# Reading the interface between a minibinder and a CdiI immunity protein

The target is a CdiI immunity protein domain-containing protein from Nocardiopsaceae, possibly just one domain of it.

Target sequence: MTESLRGVYELQGMFHQDWDLDYESWDEVIEDFARSRSAYASAAVTELANMAEQWSEKRIRKEIRVIVTQKEAAKLPQPRWKNAALTLRERIIAAQRNYGHWSTD

Starting minibinder, 89 residues: SYSQEEYERILLELAREAARAAGYSEGEAEESVRRSIEAVKSSGNKYLLFQPAMGVISRLLRERKGDPKKLAALKAAMKSVRQLMREVN

Computed backbone of the complex, before any changes:
Amino acid sequence: MTESLRGVYELQGMFHQDWDLDYESWDEVIEDFARSRSAYASAAVTELANMAEQWSEKRIRKEIRVIVTQKEAAKLPQPRWKNAALTLRERIIAAQRNYGHWSTD
Amino acid sequence: SYSQEEYERILLELAREAARAAGYSEGEAEESVRRSIEAVKSSGNKYLLFQPAMGVISRLLRERKGDPKKLAALKAAMKSVRQLMREVN
């Protein structure tokens, strides 16, 4: 029953063992995800809102700790993992802006 | 600021440069990127155009991660591709 996390799982896959060979920063991964995989990004935005609203702290951590490290989550107000999900969601939304298409002049 | 066709030409050149730096066939890298661009360009999504070049460079990065000189050159090539991608509107 993990179909509802297709967006989060796609993003999680971008943080493979050697992701920092491809990217200079965490923000670059989020930017690439939001702009190059826009359908998955839209799904993730919905999934993260649902997690923050309906899931326990432990369950959220289990699913997103590859994306949001425990060190980063510890900087957030309690409840930390609900806030981590919401922060990640906000970063994806911010990166989705200015997604463009070629003009057909 | 560049047209789609101009970006395609620049991306093919960057892929060739990355392959040369990595000791990989420039022709194979260029052909791989060219074929993959054809598969994605009908989408109209500007950012998808950059994925083939990043994919080739990403593969070379993993194959050459034990060679510091080649790794540095490949990282520079990836940075160039991503910089172009961020500047596209």
């Amino acid at each position: 029953m993990t179909e509802s996390l297709r967006g989060v799982y796609e993003l999680q896959g971008m943080f493979h063992q050697d992701w920092d060979l491809d990217y200079e920063s965490w923000d670059e991964v989020i930017e690439d995800f939001a702009r190059s995989r826009s359908a998955y990004a839209s799904a993730a935005v919905t999934e993260l809102a649902n997690m923050a609203e309906q899931w326990s702290e432990k369950r959220i951590r289990k699913e997103i700790r590859v994306i949001v490290t425990q060190k980063e989550a510890a900087k957030l107000p309690q409840p930390r993992w609900k806030n981590a999900a919401l922060t990640l969601r906000e970063r994806i939304i911010a990166a989705q802006r200015n997604y463009g298409h070629w003009s057909t002049d | 600021s560049y047209s789609q066709e101009e970006y395609e030409r620049i991306l093919l050149e960057l892929a060739r440069e990355a392959a040369r730096a990595a000791g990989y066939s420039e022709g194979e890298a260029e052909e791989s990127v060219r074929r993959s661009i054809e598969a994605v360009k009908s989408s109209g999504n500007k950012y998808l155009l950059f994925q083939p070049a990043m994919g080739v460079i990403s593969r070379l990065l993993r194959e050459r991660k034990g060679d510091p000189k080649k790794l540095a050159a490949l990282k520079a090539a990836m940075k160039s591709v991503r910089q172009l991608m961020r500047e596209v509107n």

The binder rests mainly on its third and fourth helices. Its Ser58, Arg62, Lys65, Arg82 and Arg86 face an acidic target surface that includes Asp18, Asp22, Glu28, Glu31 and Asp32. Binder Tyr47, Leu48 and Gln51 lie against target Arg35 and Ser36, while binder Gln4, Tyr7, Lys46 and Leu49 gather around target Trp102.

All structures and binding changes here are computed from predicted interfaces, not measured. Each trial makes replacements in the binder and is compared with the reference, the best design so far, which is initially the starting design.

## The Trp102 loop and the middle of the interface

Trial 1. Binder Ser43, in helix 2, only grazes target His101. Does Ser43→Glu weaken binding?

Result: Yes, it is predicted to, and the starting design remains the reference. The variant cannot be placed reliably on the target. Extra negative charge may be unwelcome near an acidic partner, but so faint a contact explains little.

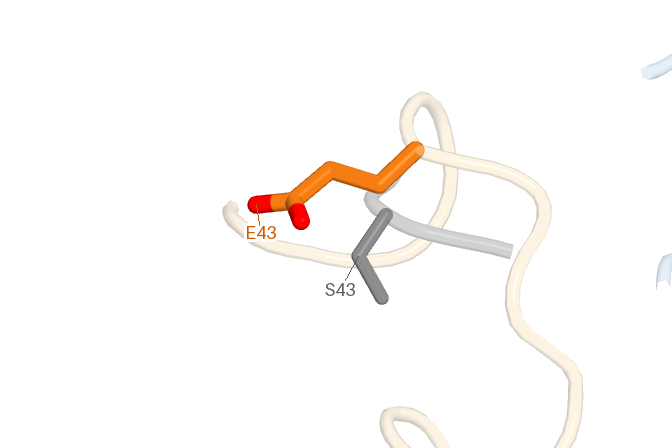
Ser43→Glu, with the old side chain gray and the new one orange; target residues, blue in these close-ups, are too distant to appear here. These views use one predicted model apiece and draw its polar contacts as dashes; a bond that most other predictions lack is treated as absent in the text.

Trial 2. Binder Gln4, in helix 1, hydrogen-bonds to target Trp102 and lies against it, while Gln51, in helix 3, touches target Ser36. Ser43 grazes target His101, and Lys70, in helix 4, has no lasting contact. Is Gln4→Pro/Ser43→Glu/Gln51→Lys/Lys70→Ile a help, a hindrance, or neither?

Result: A help to predicted binding, and all four replacements enter the reference. Lys51 keeps the Ser36 contact and adds a salt bridge to target Asp32. Pro4 still touches Trp102 without the hydrogen bond, and positions 43 and 70 stay peripheral. Elsewhere, binder Tyr47 reaches target Ser36 and Arg82 reaches target Glu28, while binder Gly44 and Arg62 lose hydrogen bonds to the target backbone. The salt bridge is a plausible contributor, but no replacement can be credited separately, and Glu43 was unfavorable alone.

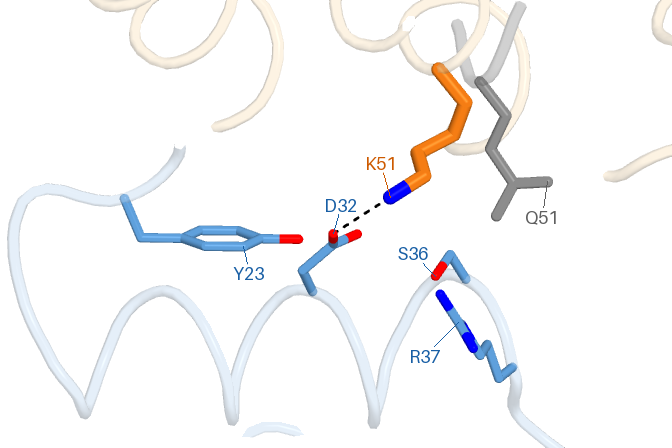
Gln51→Lys with target Tyr23, Asp32, Ser36 and Arg37.

Trial 3. Binder Tyr47 touches target Arg35, Ser36 and Tyr99, and Lys51 pairs with target Asp32. Arg82, in helix 4, forms salt bridges with target Glu24 and Glu28 and hydrogen-bonds to the backbone of target Asp22. Ser3, in the binder's opening loop, has no stable partner. Is Ser3→Leu/Tyr47→Leu/Lys51→Gln/Arg82→Met deleterious to binding?

Result: Yes, severely so in the prediction, and the reference stands. No dependable binding arrangement emerges. Removing two positive charges that pair with target carboxylates is a likely cause, although the other replacements may share the blame.

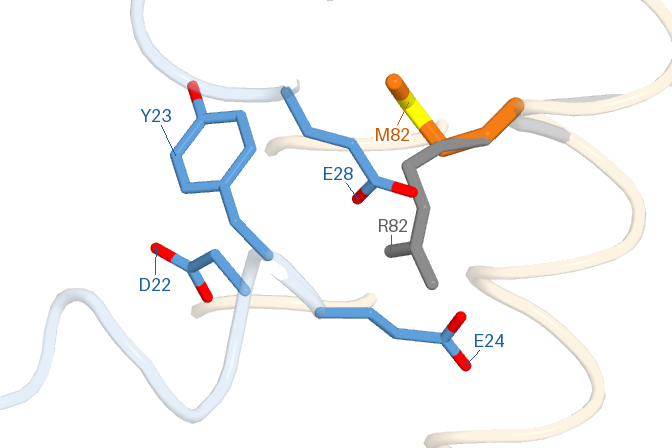
Arg82→Met, overlaid on the earlier design's pose, with target Asp22, Tyr23, Glu24 and Glu28.

## Around target Tyr99 and Trp102

Trial 4. Binder Phe50, in helix 3, makes no consistent contact with the target. Does Phe50→Val weaken binding?

Result: Yes, modelled binding is weaker, so Phe50 stays. Valine also makes no steady contact. Binder Arg86 gains a salt bridge to target Glu31, but Lys46 stops packing against target Gly100. The effect is probably indirect: valine is smaller and less suited to a helix, and may support neighboring interface residues less well.

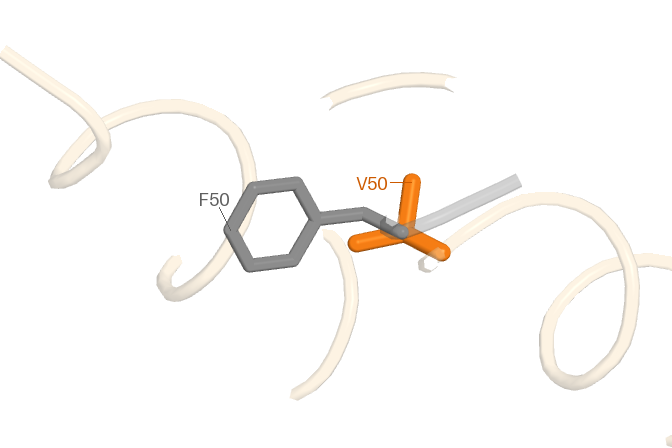
Phe50→Val, with no target residue near enough to draw.

Trial 5. Asn89, at the binder's C terminus, brushes target Tyr99. What is the verdict on Asn89→Pro: a help, a hindrance, or neither?

Result: A predicted hindrance, and it is dropped. Proline has no lasting target contact. Binder Arg82 gains a salt bridge to target Asp32 but loses its packing against Glu28, and binder Tyr47 loses touch with target Ser36. A more constrained tail might shift the fit, though the contacts give no clear explanation.

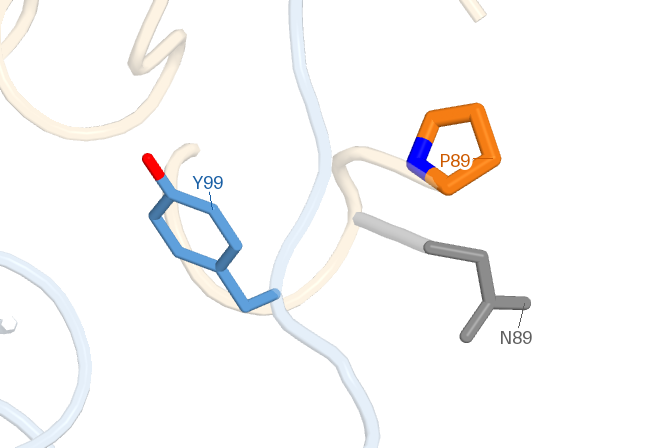
Asn89→Pro with target Tyr99.

Trial 6. Binder Lys46, early in helix 3, lies against target Gly100 and Trp102 and shares a backbone hydrogen bond with Gly100. Is Lys46→Phe deleterious to binding?

Result: Yes, computed binding is much worse, and Lys46 is retained. Phenylalanine preserves the backbone bond and the Trp102 contact but packs against target His101 in place of Gly100. Binder Gly44 even gains hydrogen bonds to target His101 and Trp102. The rigid ring may suit this loop less well than flexible lysine, but the contacts do not account for so large a loss.

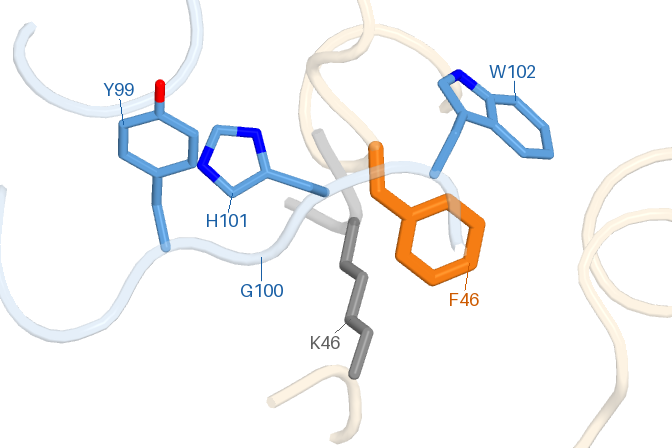
Lys46→Phe with target Tyr99, Gly100, His101 and Trp102.

Trial 7. Binder Pro4 rests against target Trp102. Does Pro4→Met weaken binding?

Result: Yes, according to the prediction, so Pro4 stays. Methionine loses the Trp102 contact, as does binder Leu49, and packing against target Tyr99 and Gly100 diminishes. New hydrogen bonds, from binder Tyr47 to target Asp32 and from the binder's Met85 and Val88 backbones to target Arg35, do not compensate. A looser enclosure around the tryptophan is the likely cost.

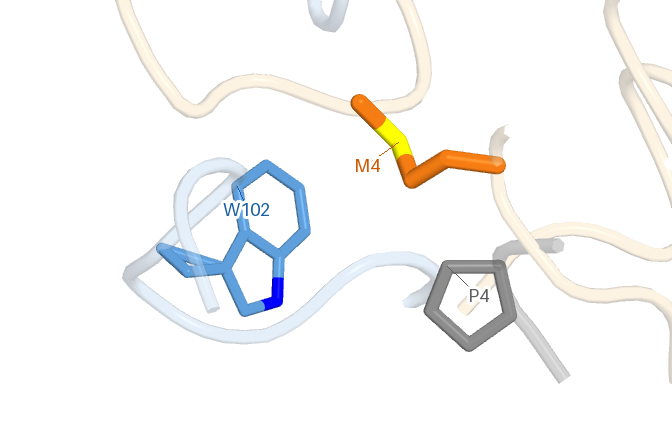
Pro4→Met with target Trp102.

## The patch around target Leu21 and Asp22

Trial 8. In helix 3, binder Leu48 touches target Ser36 and Arg62 forms a salt bridge with target Asp22. Met78, in helix 4, lies against that same aspartate, and Asn89 brushes target Tyr99. Does Leu48→Met/Arg62→Gln/Met78→Asn/Asn89→Val help, hinder, or do neither?

Result: It greatly hinders predicted binding, and none of it is kept. The binder's position becomes uncertain. Glutamine cannot replace arginine's charge and asparagine has less reach than methionine, so a weakened hold on Asp22 is plausible, though the effects are not separated.

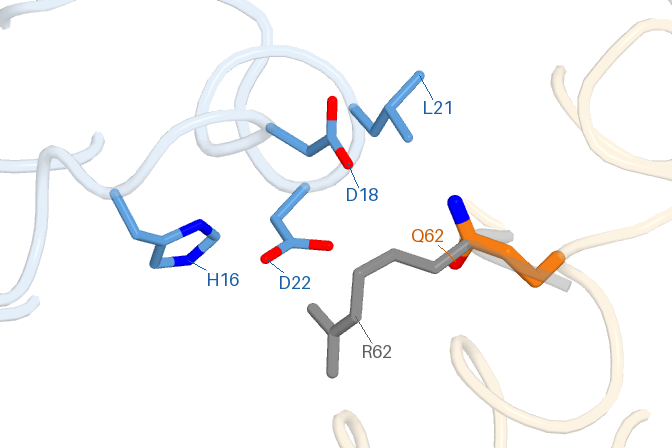
Arg62→Gln, overlaid on the earlier design's pose, with target His16, Asp18, Leu21 and Asp22.

Trial 9. Binder Ser58, in helix 3, hydrogen-bonds to target Asp22. Is Ser58→Lys deleterious to binding?

Result: Yes, it is predicted to be highly deleterious, and Ser58 remains. No reliable pose is found. Although lysine complements aspartate in charge, it is probably too long for a place where a small hydroxyl already reaches its partner.

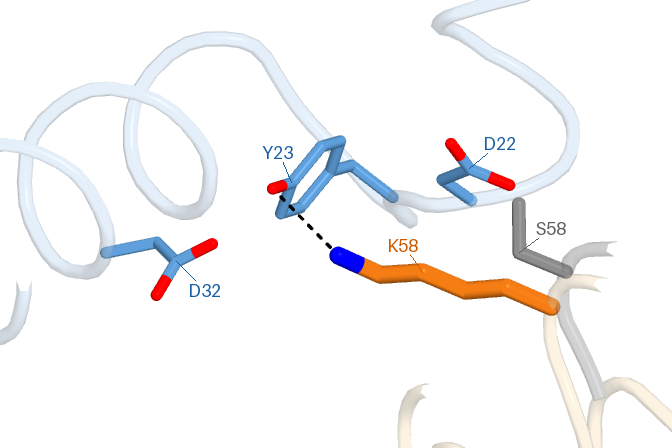
Ser58→Lys with target Asp22, Tyr23 and Asp32.

Trial 10. Binder Glu43 grazes target His101, Leu49 touches target Trp102, and Lys75, in helix 4, skims target Asp20 and Leu21. Arg82 holds target Glu24, Glu28 and the Asp22 backbone. Does Glu43→Gln/Leu49→Tyr/Lys75→Arg/Arg82→Ile weaken binding?

Result: Yes, by a large predicted margin, leaving the reference unchanged. The variant has no trustworthy placement. Isoleucine cannot reproduce Arg82's polar bonds, and tyrosine may crowd Trp102. As in trial 3, losing Arg82 is suspect but not isolated.

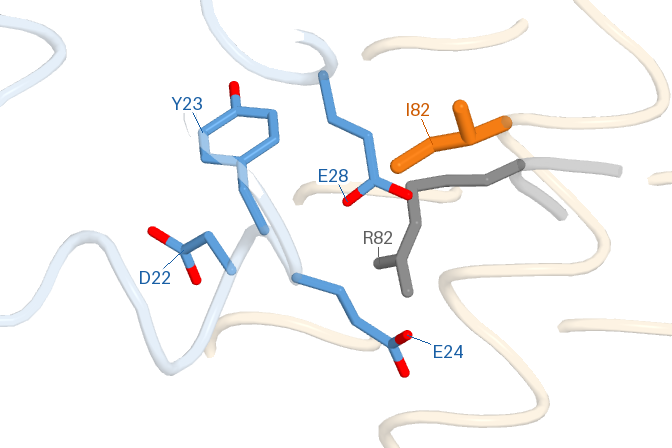
Arg82→Ile with target Asp22, Tyr23, Glu24 and Glu28.

Trial 11. Binder Leu61, in helix 3, sits against target Leu21. Is Leu61→Thr a help, a hindrance, or neither?

Result: A major hindrance in the model, so Leu61 is kept. The complex is too uncertain to assign new contacts. Shorter, more polar threonine probably gives up a hydrophobic contact between leucines and may also destabilize the helix.

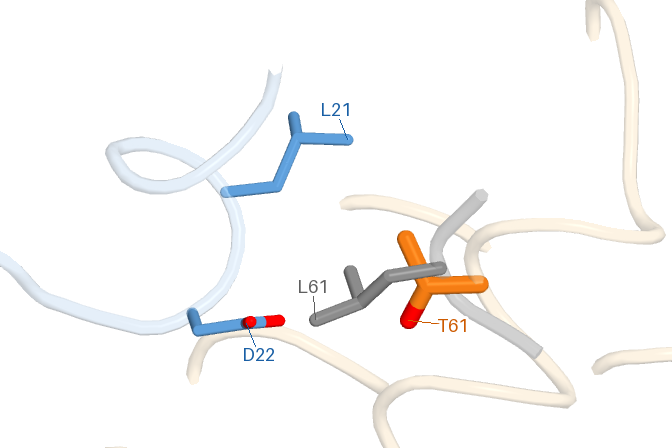
Leu61→Thr, overlaid on the earlier design's pose, with target Leu21 and Asp22.

## Binder helix 3 and the N terminus

Trial 12. Binder Leu49, in helix 3, lies against target Trp102. Is Leu49→Ile deleterious to binding?

Result: No, it is predicted to be advantageous, and Ile49 joins the reference. It keeps the Trp102 contact. Farther away, binder Arg62 regains a hydrogen bond to the backbone of target Asp18, and Lys75 settles against target Leu21. Different branching at the same size may seat the whole binder better.

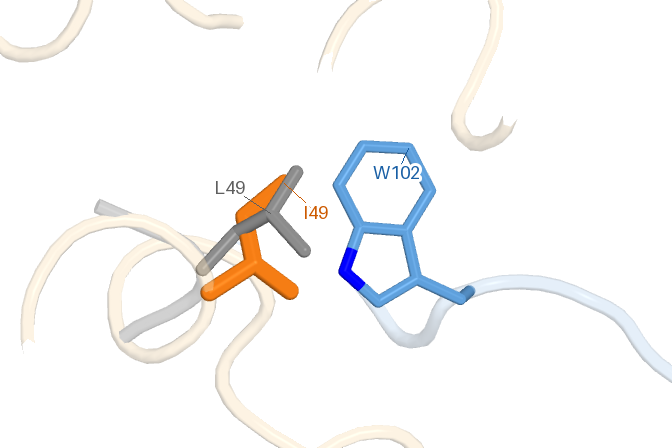
Leu49→Ile with target Trp102.

Trial 13. Binder Tyr2, in the opening loop, has no persistent target contact. Does Tyr2→Arg weaken binding?

Result: Yes, computed binding falls sharply, and Tyr2 stays. Arginine finds no steady partner on the target either, while binder Met54 loses contact with target Tyr23. The binder's tyrosine may support its own fold, but the interface contacts alone do not explain the size of the drop.

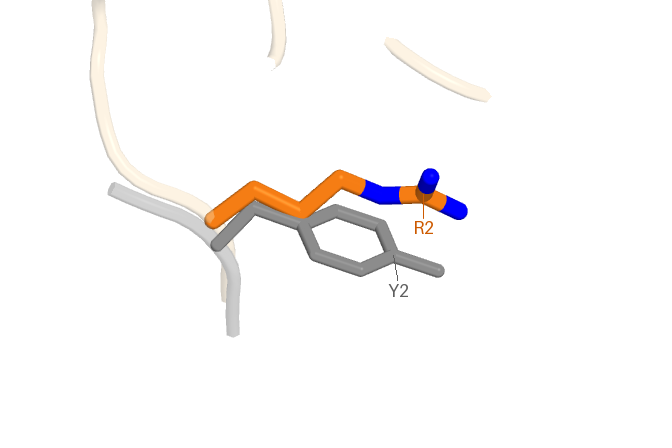
Tyr2→Arg, with no target residue within drawing distance.

Trial 14. Binder Lys51 pairs with target Asp32 and touches Ser36, but also lies near the target's positively charged Arg37. What is the verdict on Lys51→Glu: a help, a hindrance, or neither?

Result: A large predicted hindrance, and Lys51 is retained. No convincing pose remains. Repulsion from Asp32 probably outweighs any attraction to Arg37. Neutral glutamine was accommodated here in the starting design, which suggests that negative charge is especially costly.

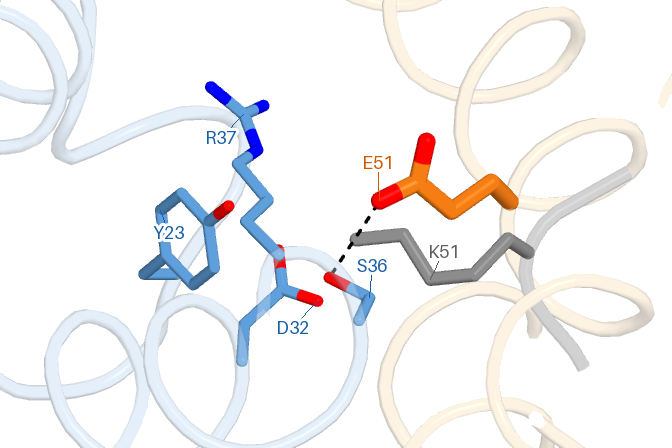
Lys51→Glu with target Tyr23, Asp32, Ser36 and Arg37.

Trial 15. Binder Met54, in helix 3, touches target Tyr23. Is Met54→Phe deleterious to binding?

Result: No, modelled binding improves, and Phe54 enters the reference. Its ring contacts both target Asp22 and Tyr23. Binder Tyr47 gains a hydrogen bond to target Asp32, and Arg82 gains packing against target Glu24. The broad, rigid ring likely covers this surface better than methionine.

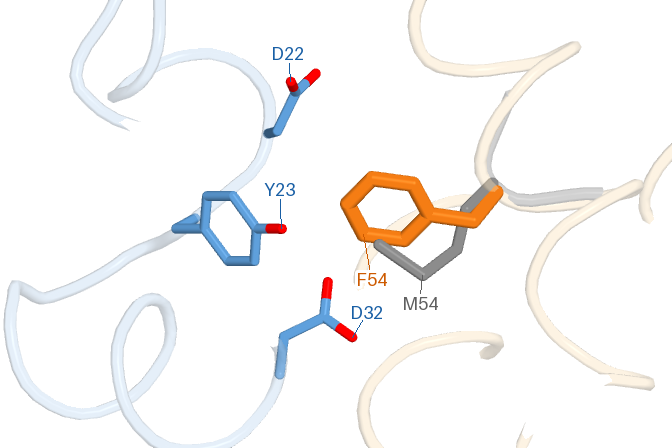
Met54→Phe with target Asp22, Tyr23 and Asp32.

Trial 16. Binder Tyr47, in helix 3, now hydrogen-bonds to target Asp32 and lies against target Arg35, Ser36 and Tyr99. Does Tyr47→Lys weaken binding?

Result: Yes, the predicted loss is large, and Tyr47 stays. The binder can no longer be positioned with confidence. Lysine could in principle pair with Asp32, but it lacks the ring's packing surface and may be repelled by Arg35.

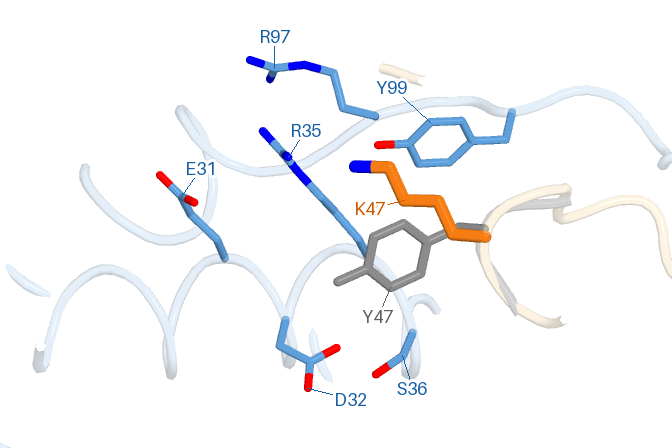
Tyr47→Lys, overlaid on the earlier design's pose, with target residues including Asp32, Arg35, Ser36 and Tyr99.

## The whole interface

The best design is the reference established in trial 15: SYSPEEYERILLELAREAARAAGYSEGEAEESVRRSIEAVKSEGNKYLIFKPAFGVISRLLRERKGDPKILAALKAAMKSVRQLMREVN

It carries Gln4→Pro/Ser43→Glu/Leu49→Ile/Gln51→Lys/Met54→Phe/Lys70→Ile. Its interface is confidently modelled, and its predicted binding is far better than the starting design's.

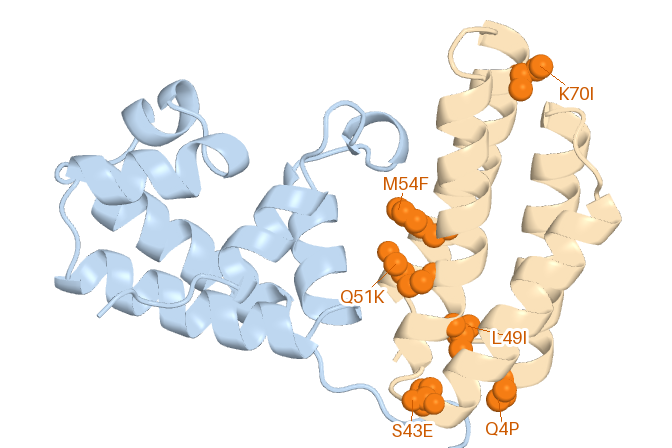
The final complex, with the target pale blue, the binder pale orange and side chains that differ from the start as orange spheres.

The predictions favor a binder that meets this target's acidic surface with well-placed positive charges: Lys51 for target Asp32, Arg62 for target Asp22, and Arg82 for target Glu24 and Glu28. The case for both arginines rests on contacts and combined replacements. Binder Lys65 and Arg86 add salt bridges that no trial tests.

They also favor close packing, with aromatic Tyr47 against target Arg35 and Tyr99, Phe54 against target Tyr23, hydrophobic Leu61 against target Leu21, and Ile49 and Pro4 against target Trp102. Binder position 58 fares better with small, hydrogen-bonding serine than with lysine, and position 46 better with lysine than with phenylalanine.

The predictions disfavor negative charge at binder position 51 and adding lysine merely because an aspartate is close. Glu43 and Ile70 are carried along without evidence of individual benefit, whereas binder Tyr2, Phe50 and Asn89 appear worth preserving despite making little or no contact with the target.